# A minibinder against a bacterial TetR-family regulator

The target is a bacterial transcriptional regulator of the TetR family, or possibly one domain of it. The site is a largely helical surface, with small and hydrophobic residues set among charged ones. The binder has 63 residues and three helices.

Target sequence: MASTTKQRLLDTGLSMLLKHGYHDLGIQALLEATHVPKGSFYHHFTNKEDFALQVIDEYMQEVHAGLDASLGDSRLSPLQRVRAFFELSREKYRREGYMGCLLGGLGQELAGVSEGFRRRIQSCFVAIVDRLTACLEEARQRGEIDREADPRELADLLLDCWEGAALRSRLKRDPAPLNAMLDFYFTAVVTR

Starting binder: FFAEKDREEARKIRDELGMDLDNNELRKVYFIYMLLLIRNGEDLSKSELMKEVREYLEELKKQ

Predicted structure:
């Protein structure tokens, strides 16, 4: 099925936000890159902020689809499902040229200057942590993780380490920080 | 999906499956395909991978 004009704008906007950040995003440059008239843009989006918030929402739909595909894999143990999500994310980053995580990048750029973006990005991270926590709780109950471990604390740590590794991987243009973090986390941090 | 080539590949998978999928379903199917490639890539033909994708989808529907 062919992409809608709105979807083309969102997809291109996501790429531009990853590459250039919010403040350097130009609506005119977006329109030129997508061959979309200005009137069509404002038919779908009130302004630049509204556009970027909808890009974040679209990105989160993609994140949830990845979580569904990995955390829903009944053929894997719960701990293997959690690892699978990050292996999927690493492969996606490889295909994109190691541009890092949209949420981490925009969070660092915007948290001090826009309460709207701060709250939205925070809620995105909470949603991810909640889903990881549920799966890590299952892992604990099945004996894959120490009975004394705190699944929420482990999920927070995993995501925090991933975001740091994603930044370093972008700077290095290679997966080594992501590889090292996953290997360490799943062999040394969550051991039984 | 960031790149048009990934969206094109996802559409080819949809067409091979013969399924009418909305955008979110298509994303999920493509991520399932990527996970299978990560685990099995060099060891399976395209036909075998598509069979595995169908089986995975059927298992998800039963949940």
């Amino acid at each position: 099925m062919a992409s809608t004009t709105k979807q083309r704008l969102l997809d291109t906007g996501l790429s531009m936000l990853l590459k250039h950040g919010y403040h350097d995003l130009g609506i005119q440059a977006l329109l030129e890159a997508t061959h979309v008239p200005k009137g069509s843009f404002y038919h779908h989006f009130t302004n630049k902020e509204d556009f970027a918030l909808q890009v974040i929402d679209e990105y989160m739909q993609e994140v949830h689809a990845g979580l569904d595909a990995s955390l829903g894999d009944s053929r894997l143990s719960p701990l293997q499902r959690v690892r699978a999500f990050f292996e999927l994310s690493r492969e996606k980053y490889r295909r994109e040229g190691y541009m890092g995580c949209l949420l981490g990048g925009l969070g660092q750029e915007l948290a001090g200057v826009s309460e709207g973006f701060r709250r939205r990005i925070q809620s995105c991270f909470v949603a991810i942590v909640d889903r990881l926590t549920a799966c890590l709780e299952e892992a604990r109950q099945r004996g894959e993780i120490d009975r004394e471990a705190d699944p929420r604390e482990l999920a927070d740590l995993l995501l925090d380490c991933w975001e740091g590794a994603a930044l370093r991987s972008r700077l290095k243009r290679d997966p080594a920080p992501l590889n090292a973090m996953l290997d360490f986390y799943f062999t040394a941090v969550v051991t039984r | 999906f960031f790149a048009e080539k990934d969206r094109e590949e996802a559409r080819k998978i949809r067409d091979e499956l013969g399924m009418d999928l909305d955008n979110n379903e298509l994303r999920k199917v493509y991520f399932i395909y990527m996970l299978l490639l990560i685990r099995n890539g060099e060891d399976l033909s395209k036909s075998e991978l598509m069979k595995e994708v169908r089986e995975y989808l059927e298992e998800l529907k039963k949940q």

All structures and binding outcomes here are computational estimates, and none has been measured. Each mutant is compared with the parent sequence, meaning the best design up to that point.

## The second helix and its neighbors

The first mutant has arginine in place of Leu37 and glutamate in place of Arg39, and it ranks about level with the parent sequence. Arg37 brings a positive charge near the target's Arg95. Glu39 gives up a salt bridge to the target's Asp73 and sits near it with a like charge, though a similar conflict with the target's Arg75 disappears. These contacts look unfavorable on balance and do not explain the unchanged rank.

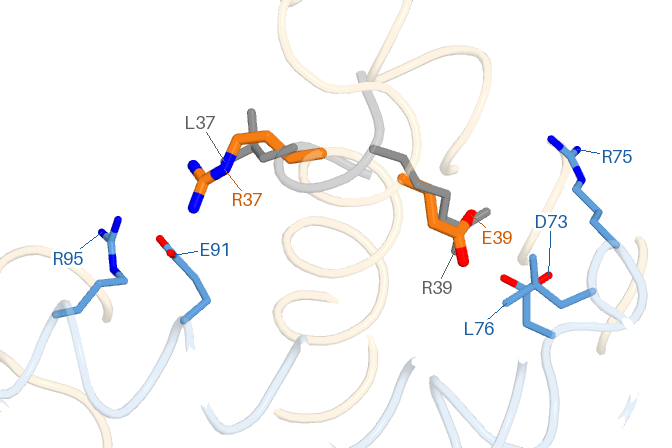
Arginine in place of Leu37 and glutamate in place of Arg39, with old side chains in gray, new ones in orange, and target residues including Asp73, Arg75 and Arg95 in blue. Only one of the repeated predictions is pictured each time, with dashes for its possible hydrogen bonds; the text follows the consensus of the predictions, so the two can differ.

With threonine in place of Phe31, predicted affinity falls. In the middle of the binder's second helix, the phenyl ring lies against the target's Glu62, Ala65, Gly66, Leu88 and Lys92. Threonine only grazes this patch. Alanine and glycine leave room on a helix surface, and a short side chain probably cannot fill it.

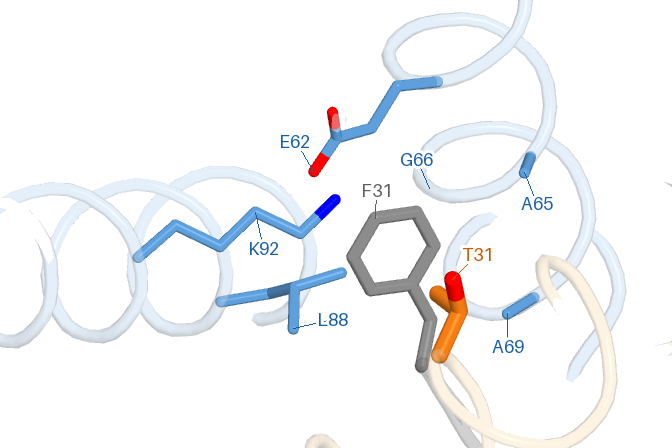
Threonine in place of Phe31, with the target's Ala65, Gly66, Leu88 and Lys92.

Phenylalanine in place of Leu60, in the third helix, leaves the rank essentially unchanged. The ring keeps leucine's contact with the target's Gly72 and also reaches Ala69, but a few contacts elsewhere are lost. Extra bulk here brings no evident gain.

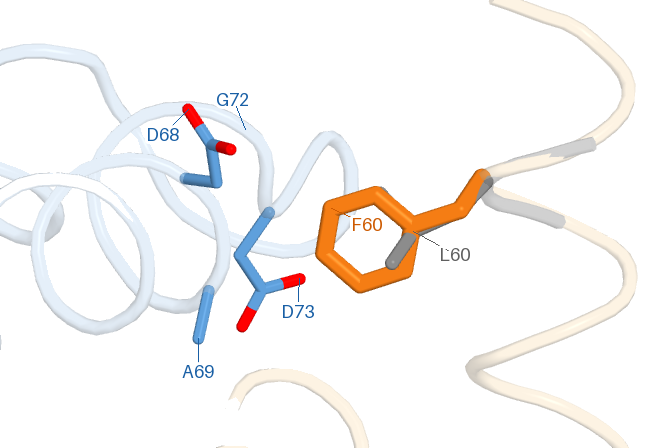
Phenylalanine in place of Leu60, near the target's Ala69 and Gly72.

A mutant with glycine in place of Ile32 and leucine in place of Glu52 ranks worse. Glycine loses most of isoleucine's packing on the target's Ala69, and Leu52 cannot keep the salt bridge to the target's Arg75. Glycine also tends to destabilize helices. Any of these could contribute.

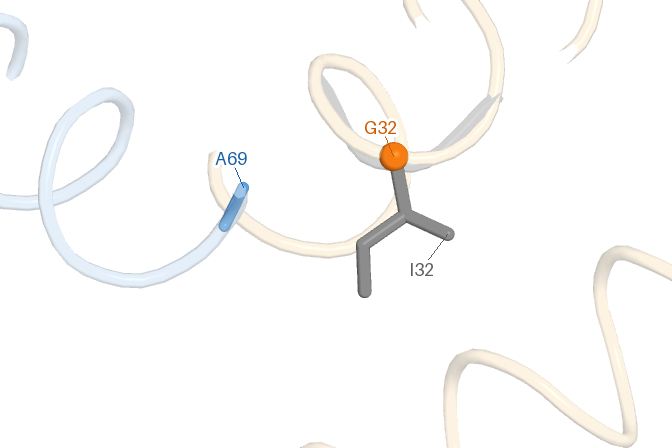
Glycine in place of Ile32, opposite the target's Ala69.

## The central face around target Ala65 and Leu88

Tyrosine in place of Phe31, together with asparagine in place of Leu35, raises predicted affinity, and this mutant becomes the parent sequence. Tyrosine keeps most of the ring's packing and adds hydrogen bonds to the target's Glu62 and Lys92. One turn along, Leu35 rests on the target's Ala69, Ser70, Ala84 and Leu88, whereas asparagine forms a hydrogen bond with Ser70. Both mutations supply polar partners, but this comparison cannot divide the credit.

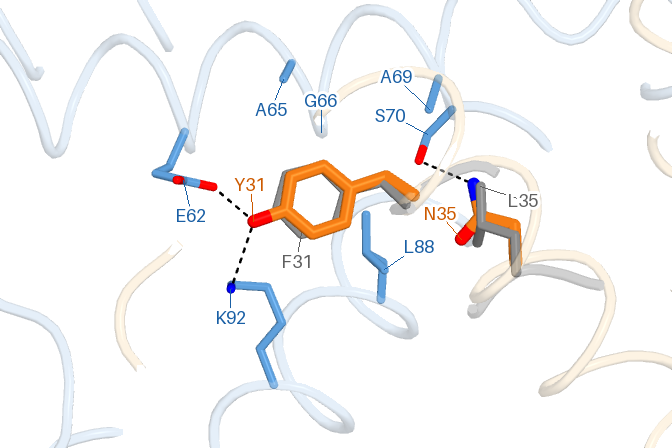
Tyrosine in place of Phe31 and asparagine in place of Leu35, with the target's Glu62, Ser70, Leu88 and Lys92.

Isoleucine in place of Lys28 ranks better and is carried forward. In the parent sequence, lysine lies against the target's Asp68, while isoleucine covers both Asp68 and Ala65. A branched hydrocarbon probably fits this stretch of helix more snugly than a flexible, charged chain. The binder's first two residues also rearrange their contacts.

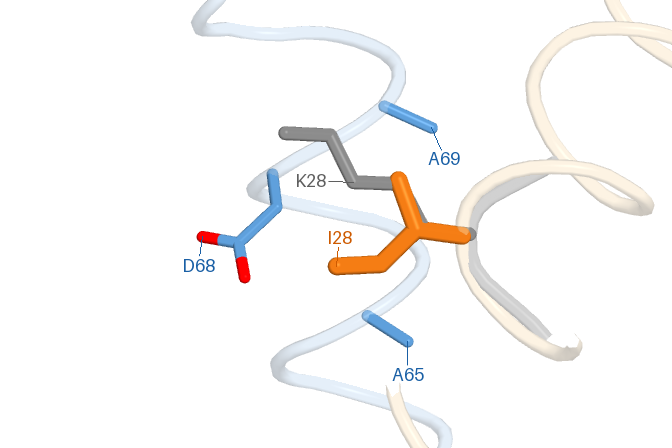
Isoleucine in place of Lys28, beside the target's Ala65 and Asp68.

Predicted affinity then falls with alanine in place of Ile28, so isoleucine stays. The methyl group makes no stable contact with the target, leaving behind both Ala65 and Asp68. This suggests that isoleucine helps through its packing, beyond simply removing lysine's charge.

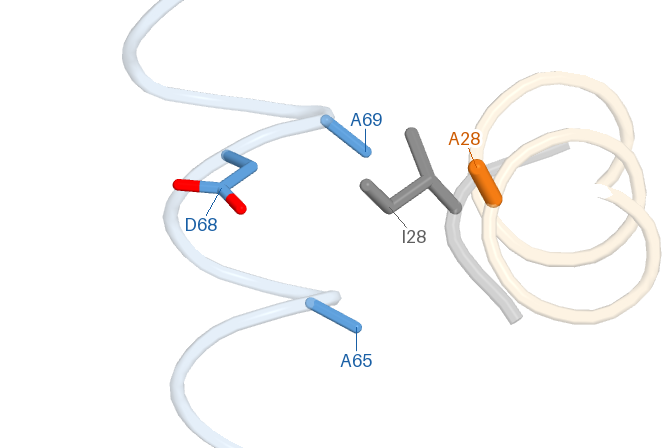
Alanine in place of Ile28, with the target's Ala65 and Asp68.

Glutamine in place of Met34, combined with threonine in place of Gln63, ranks worse. Methionine nestles against the target's Leu88, Glu91 and Arg95, whereas the more polar glutamine only brushes Leu88 and Arg95. Terminal Gln63 has just a faint contact to lose, with the target's Gly72. The lost methionine packing is the likelier cause, although it is not tested alone.

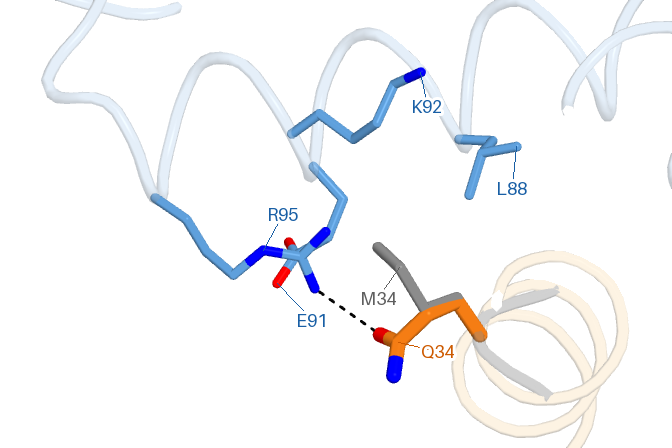
Glutamine in place of Met34, near the target's Leu88, Glu91 and Arg95.

## The target's Asp73 loop and the central face

With arginine in place of both Lys51 and Tyr56, the mutant ranks better and takes over as the parent sequence. Neither residue at position 51 engages the target steadily. Tyr56 packs on the target's Ala69, Gly72 and Asp73 and makes backbone hydrogen bonds nearby. Arg56 trades most of this for a salt bridge with Asp73, while the binder's Arg39 loses its own bridge to that residue. The new pairing may be the more favorable one, despite the target's positive Arg75 close by.

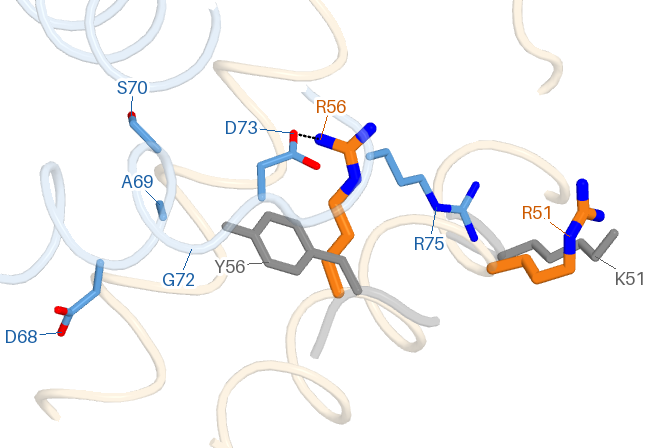
Arginine in place of Tyr56 and of Lys51, with target residues including Ala69, Asp73 and Arg75.

Methionine in place of Tyr31 makes little difference to predicted affinity, and tyrosine is retained. Methionine lies against the same target residues: Glu62, Ala65, Gly66, Leu88 and Lys92. Taken with the threonine result, this suggests that filling the space matters more than having a ring or a hydroxyl.

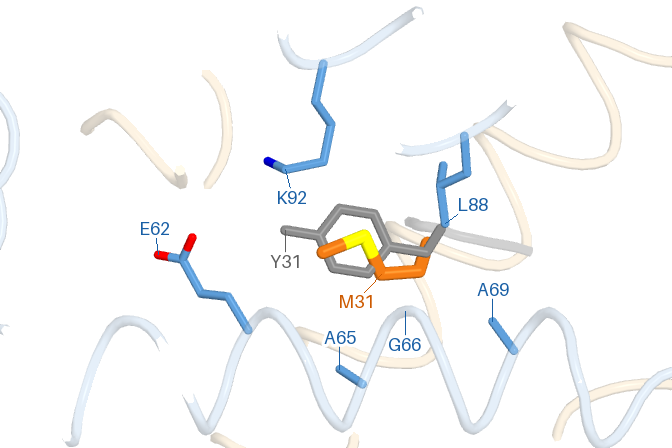
Methionine in place of Tyr31, among the target's Glu62, Ala65, Gly66, Leu88 and Lys92.

Glutamate in place of Arg14, with valine in place of Glu52, also ranks about the same. Position 14, in the first helix, has no lasting target contact either way. Valine gives up the salt bridge to the target's Arg75, which therefore seems dispensable here. That points, tentatively, to Gly32 as the problem in the earlier mutant that also replaced Glu52.

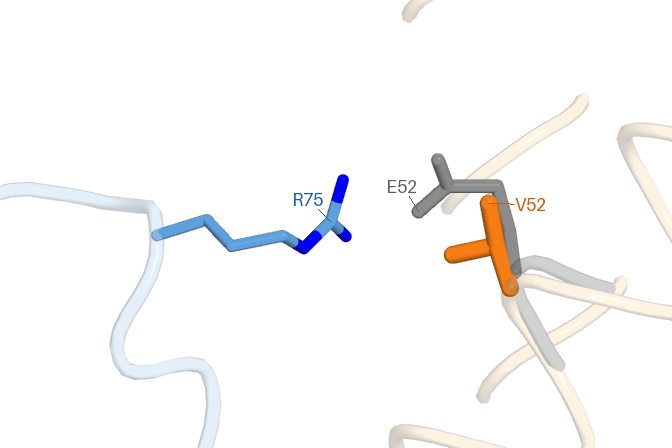
Valine in place of Glu52, near the target's Arg75.

## Around target Gln61 and along the edges

Predicted affinity holds steady with leucine in place of Arg11 and tyrosine in place of Asn24, and neither is kept. Leu11 loses a hydrogen bond to the backbone of the target's Met1. Asn24 hardly reaches the target, whereas tyrosine packs on Gln61, His64 and Ala65 and makes hydrogen bonds, including one to Asp68. Gains and losses may cancel, but added contacts alone do not ensure a better rank.

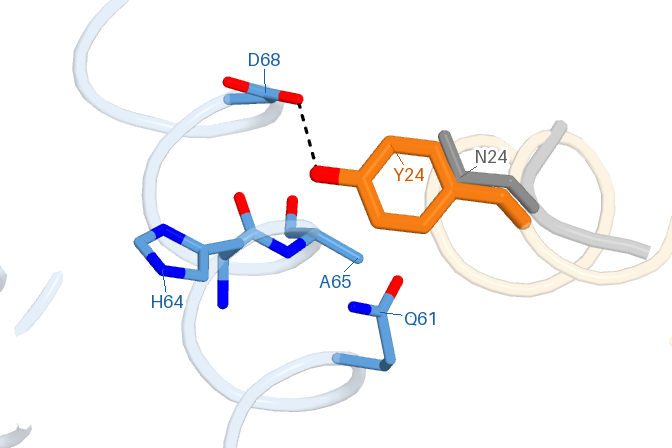
Tyrosine in place of Asn24, against the target's Gln61, His64, Ala65 and Asp68.

The next mutant has lysine in place of Arg27, aspartate in place of Glu59 and isoleucine in place of Leu60. It ranks better and becomes the parent sequence. Lys27 preserves arginine's salt bridge to the target's Glu58, hydrogen bond to Gln61 and packing on Glu62 and Ala65. Ile60 still rests on the target's Gly72, and the shorter Asp59 loses a hydrogen bond to Ser74. The contacts do not account for the improvement.

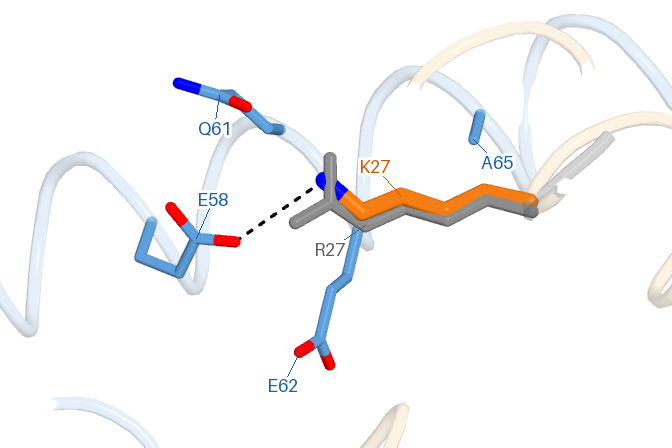
Lysine in place of Arg27, with the target's Glu58, Gln61, Glu62 and Ala65.

Serine in place of Asn24, threonine in place of Asn35 and asparagine in place of Arg56 together rank far worse. Position 24 has little contact to lose. Thr35 still touches the target's Leu88 but drops the hydrogen bond to Ser70, and Asn56 keeps contact with Arg75 but loses Asp73. Removing two polar anchors at once plausibly explains the large drop, though their shares are unknown.

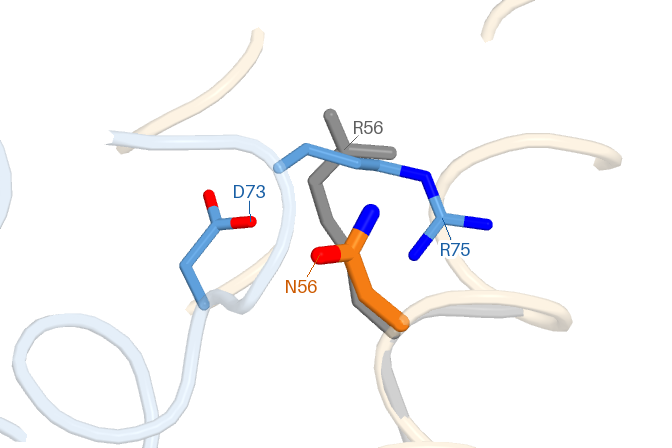
Asparagine in place of Arg56, beside the target's Asp73 and Arg75.

Predicted affinity falls with tyrosine in place of Phe2, glutamine in place of Glu4 and glutamine in place of Asn35. Tyr2 moves from the target's Glu62 onto Asp11, Leu14, Ser15, Leu18 and Glu96, while the binder's Phe1 loses much of its hold on that patch. Gln4 loses a hydrogen bond to the target's Ser3. Gln35 retains both the Ser70 bond and the Leu88 contact, so the rearranged N-terminus may be responsible, but the longer side chain at 35 cannot be ruled out.

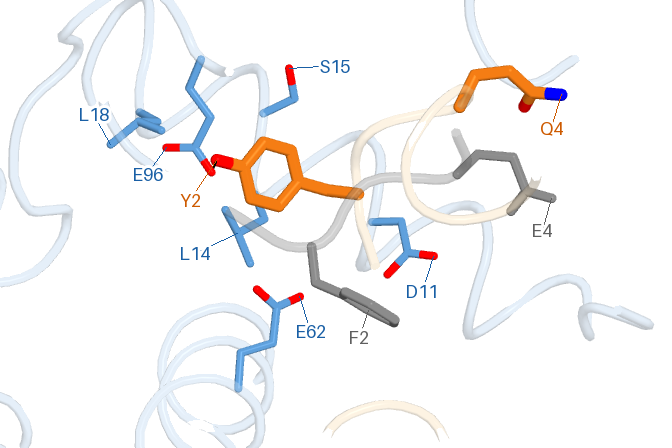
Tyrosine in place of Phe2 and glutamine in place of Glu4, with the old binder overlaid on the new pose near the target's Leu14, Leu18, Glu62 and Glu96.

A mutant with aspartate in place of both Asn35 and Glu55, and serine in place of Asp59, ranks worse. Asp35 loses the contacts with the target's Ser70 and Leu88 and puts a negative charge near Asp73. The shorter Asp55 no longer bridges to the target's Arg75, while position 59 skims Ser74 as before. Both repulsion and lost polar contacts could contribute.

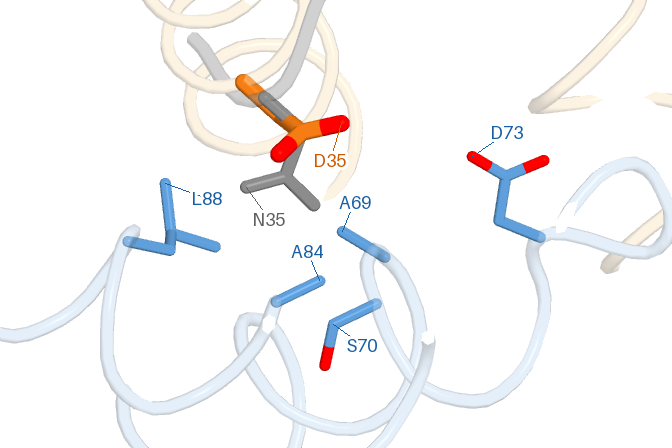
Aspartate in place of Asn35, near the target's Ser70, Asp73 and Leu88.

## What the target asks of a binder

The best design overall is the mutant that introduces Lys27, Asp59 and Ile60, inheriting Ile28, Tyr31, Asn35, Arg51 and Arg56. It ranks far better than the start, and its interface is predicted with confidence.

Final binder: FFAEKDREEARKIRDELGMDLDNNELKIVYYIYMNLLIRNGEDLSKSELMREVRERLEDIKKQ

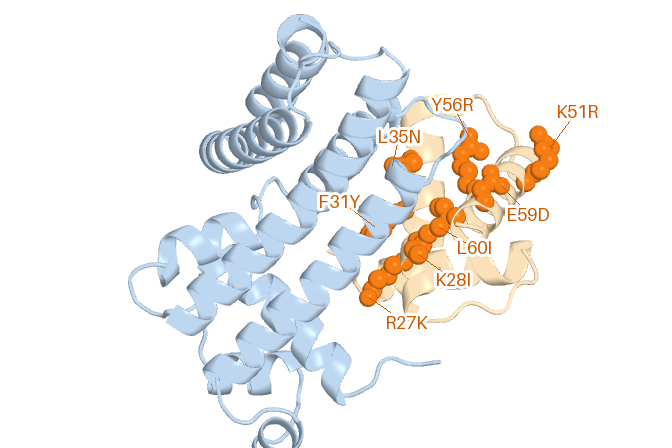
The final complex, with the target in pale blue, the binder in pale orange, and side chains that differ from the start as orange spheres.

The predictions favor a second helix that fills the surface between the target's Ala65 and Leu88. The clearest preferences are isoleucine at binder position 28 and a large side chain at 31, where tyrosine and methionine perform alike. Mutants with several mutations also support, less directly, isoleucine at 32 and methionine at 34.

Around that core, the favored design pairs Lys27 with the target's Glu58, neutral Asn35 with Ser70, Glu55 with Arg75, and Arg56 with Asp73, while Phe1 covers the target's Leu14 and Leu18. Positions 14, 52 and 60 appear more tolerant.

The predictions argue against small residues at 28 and 31, and probably against glycine at 32, a polar residue at 34 or a negative charge at 35. Above all, they disfavor the combination that removes both the Ser70 hydrogen bond and the Asp73 salt bridge.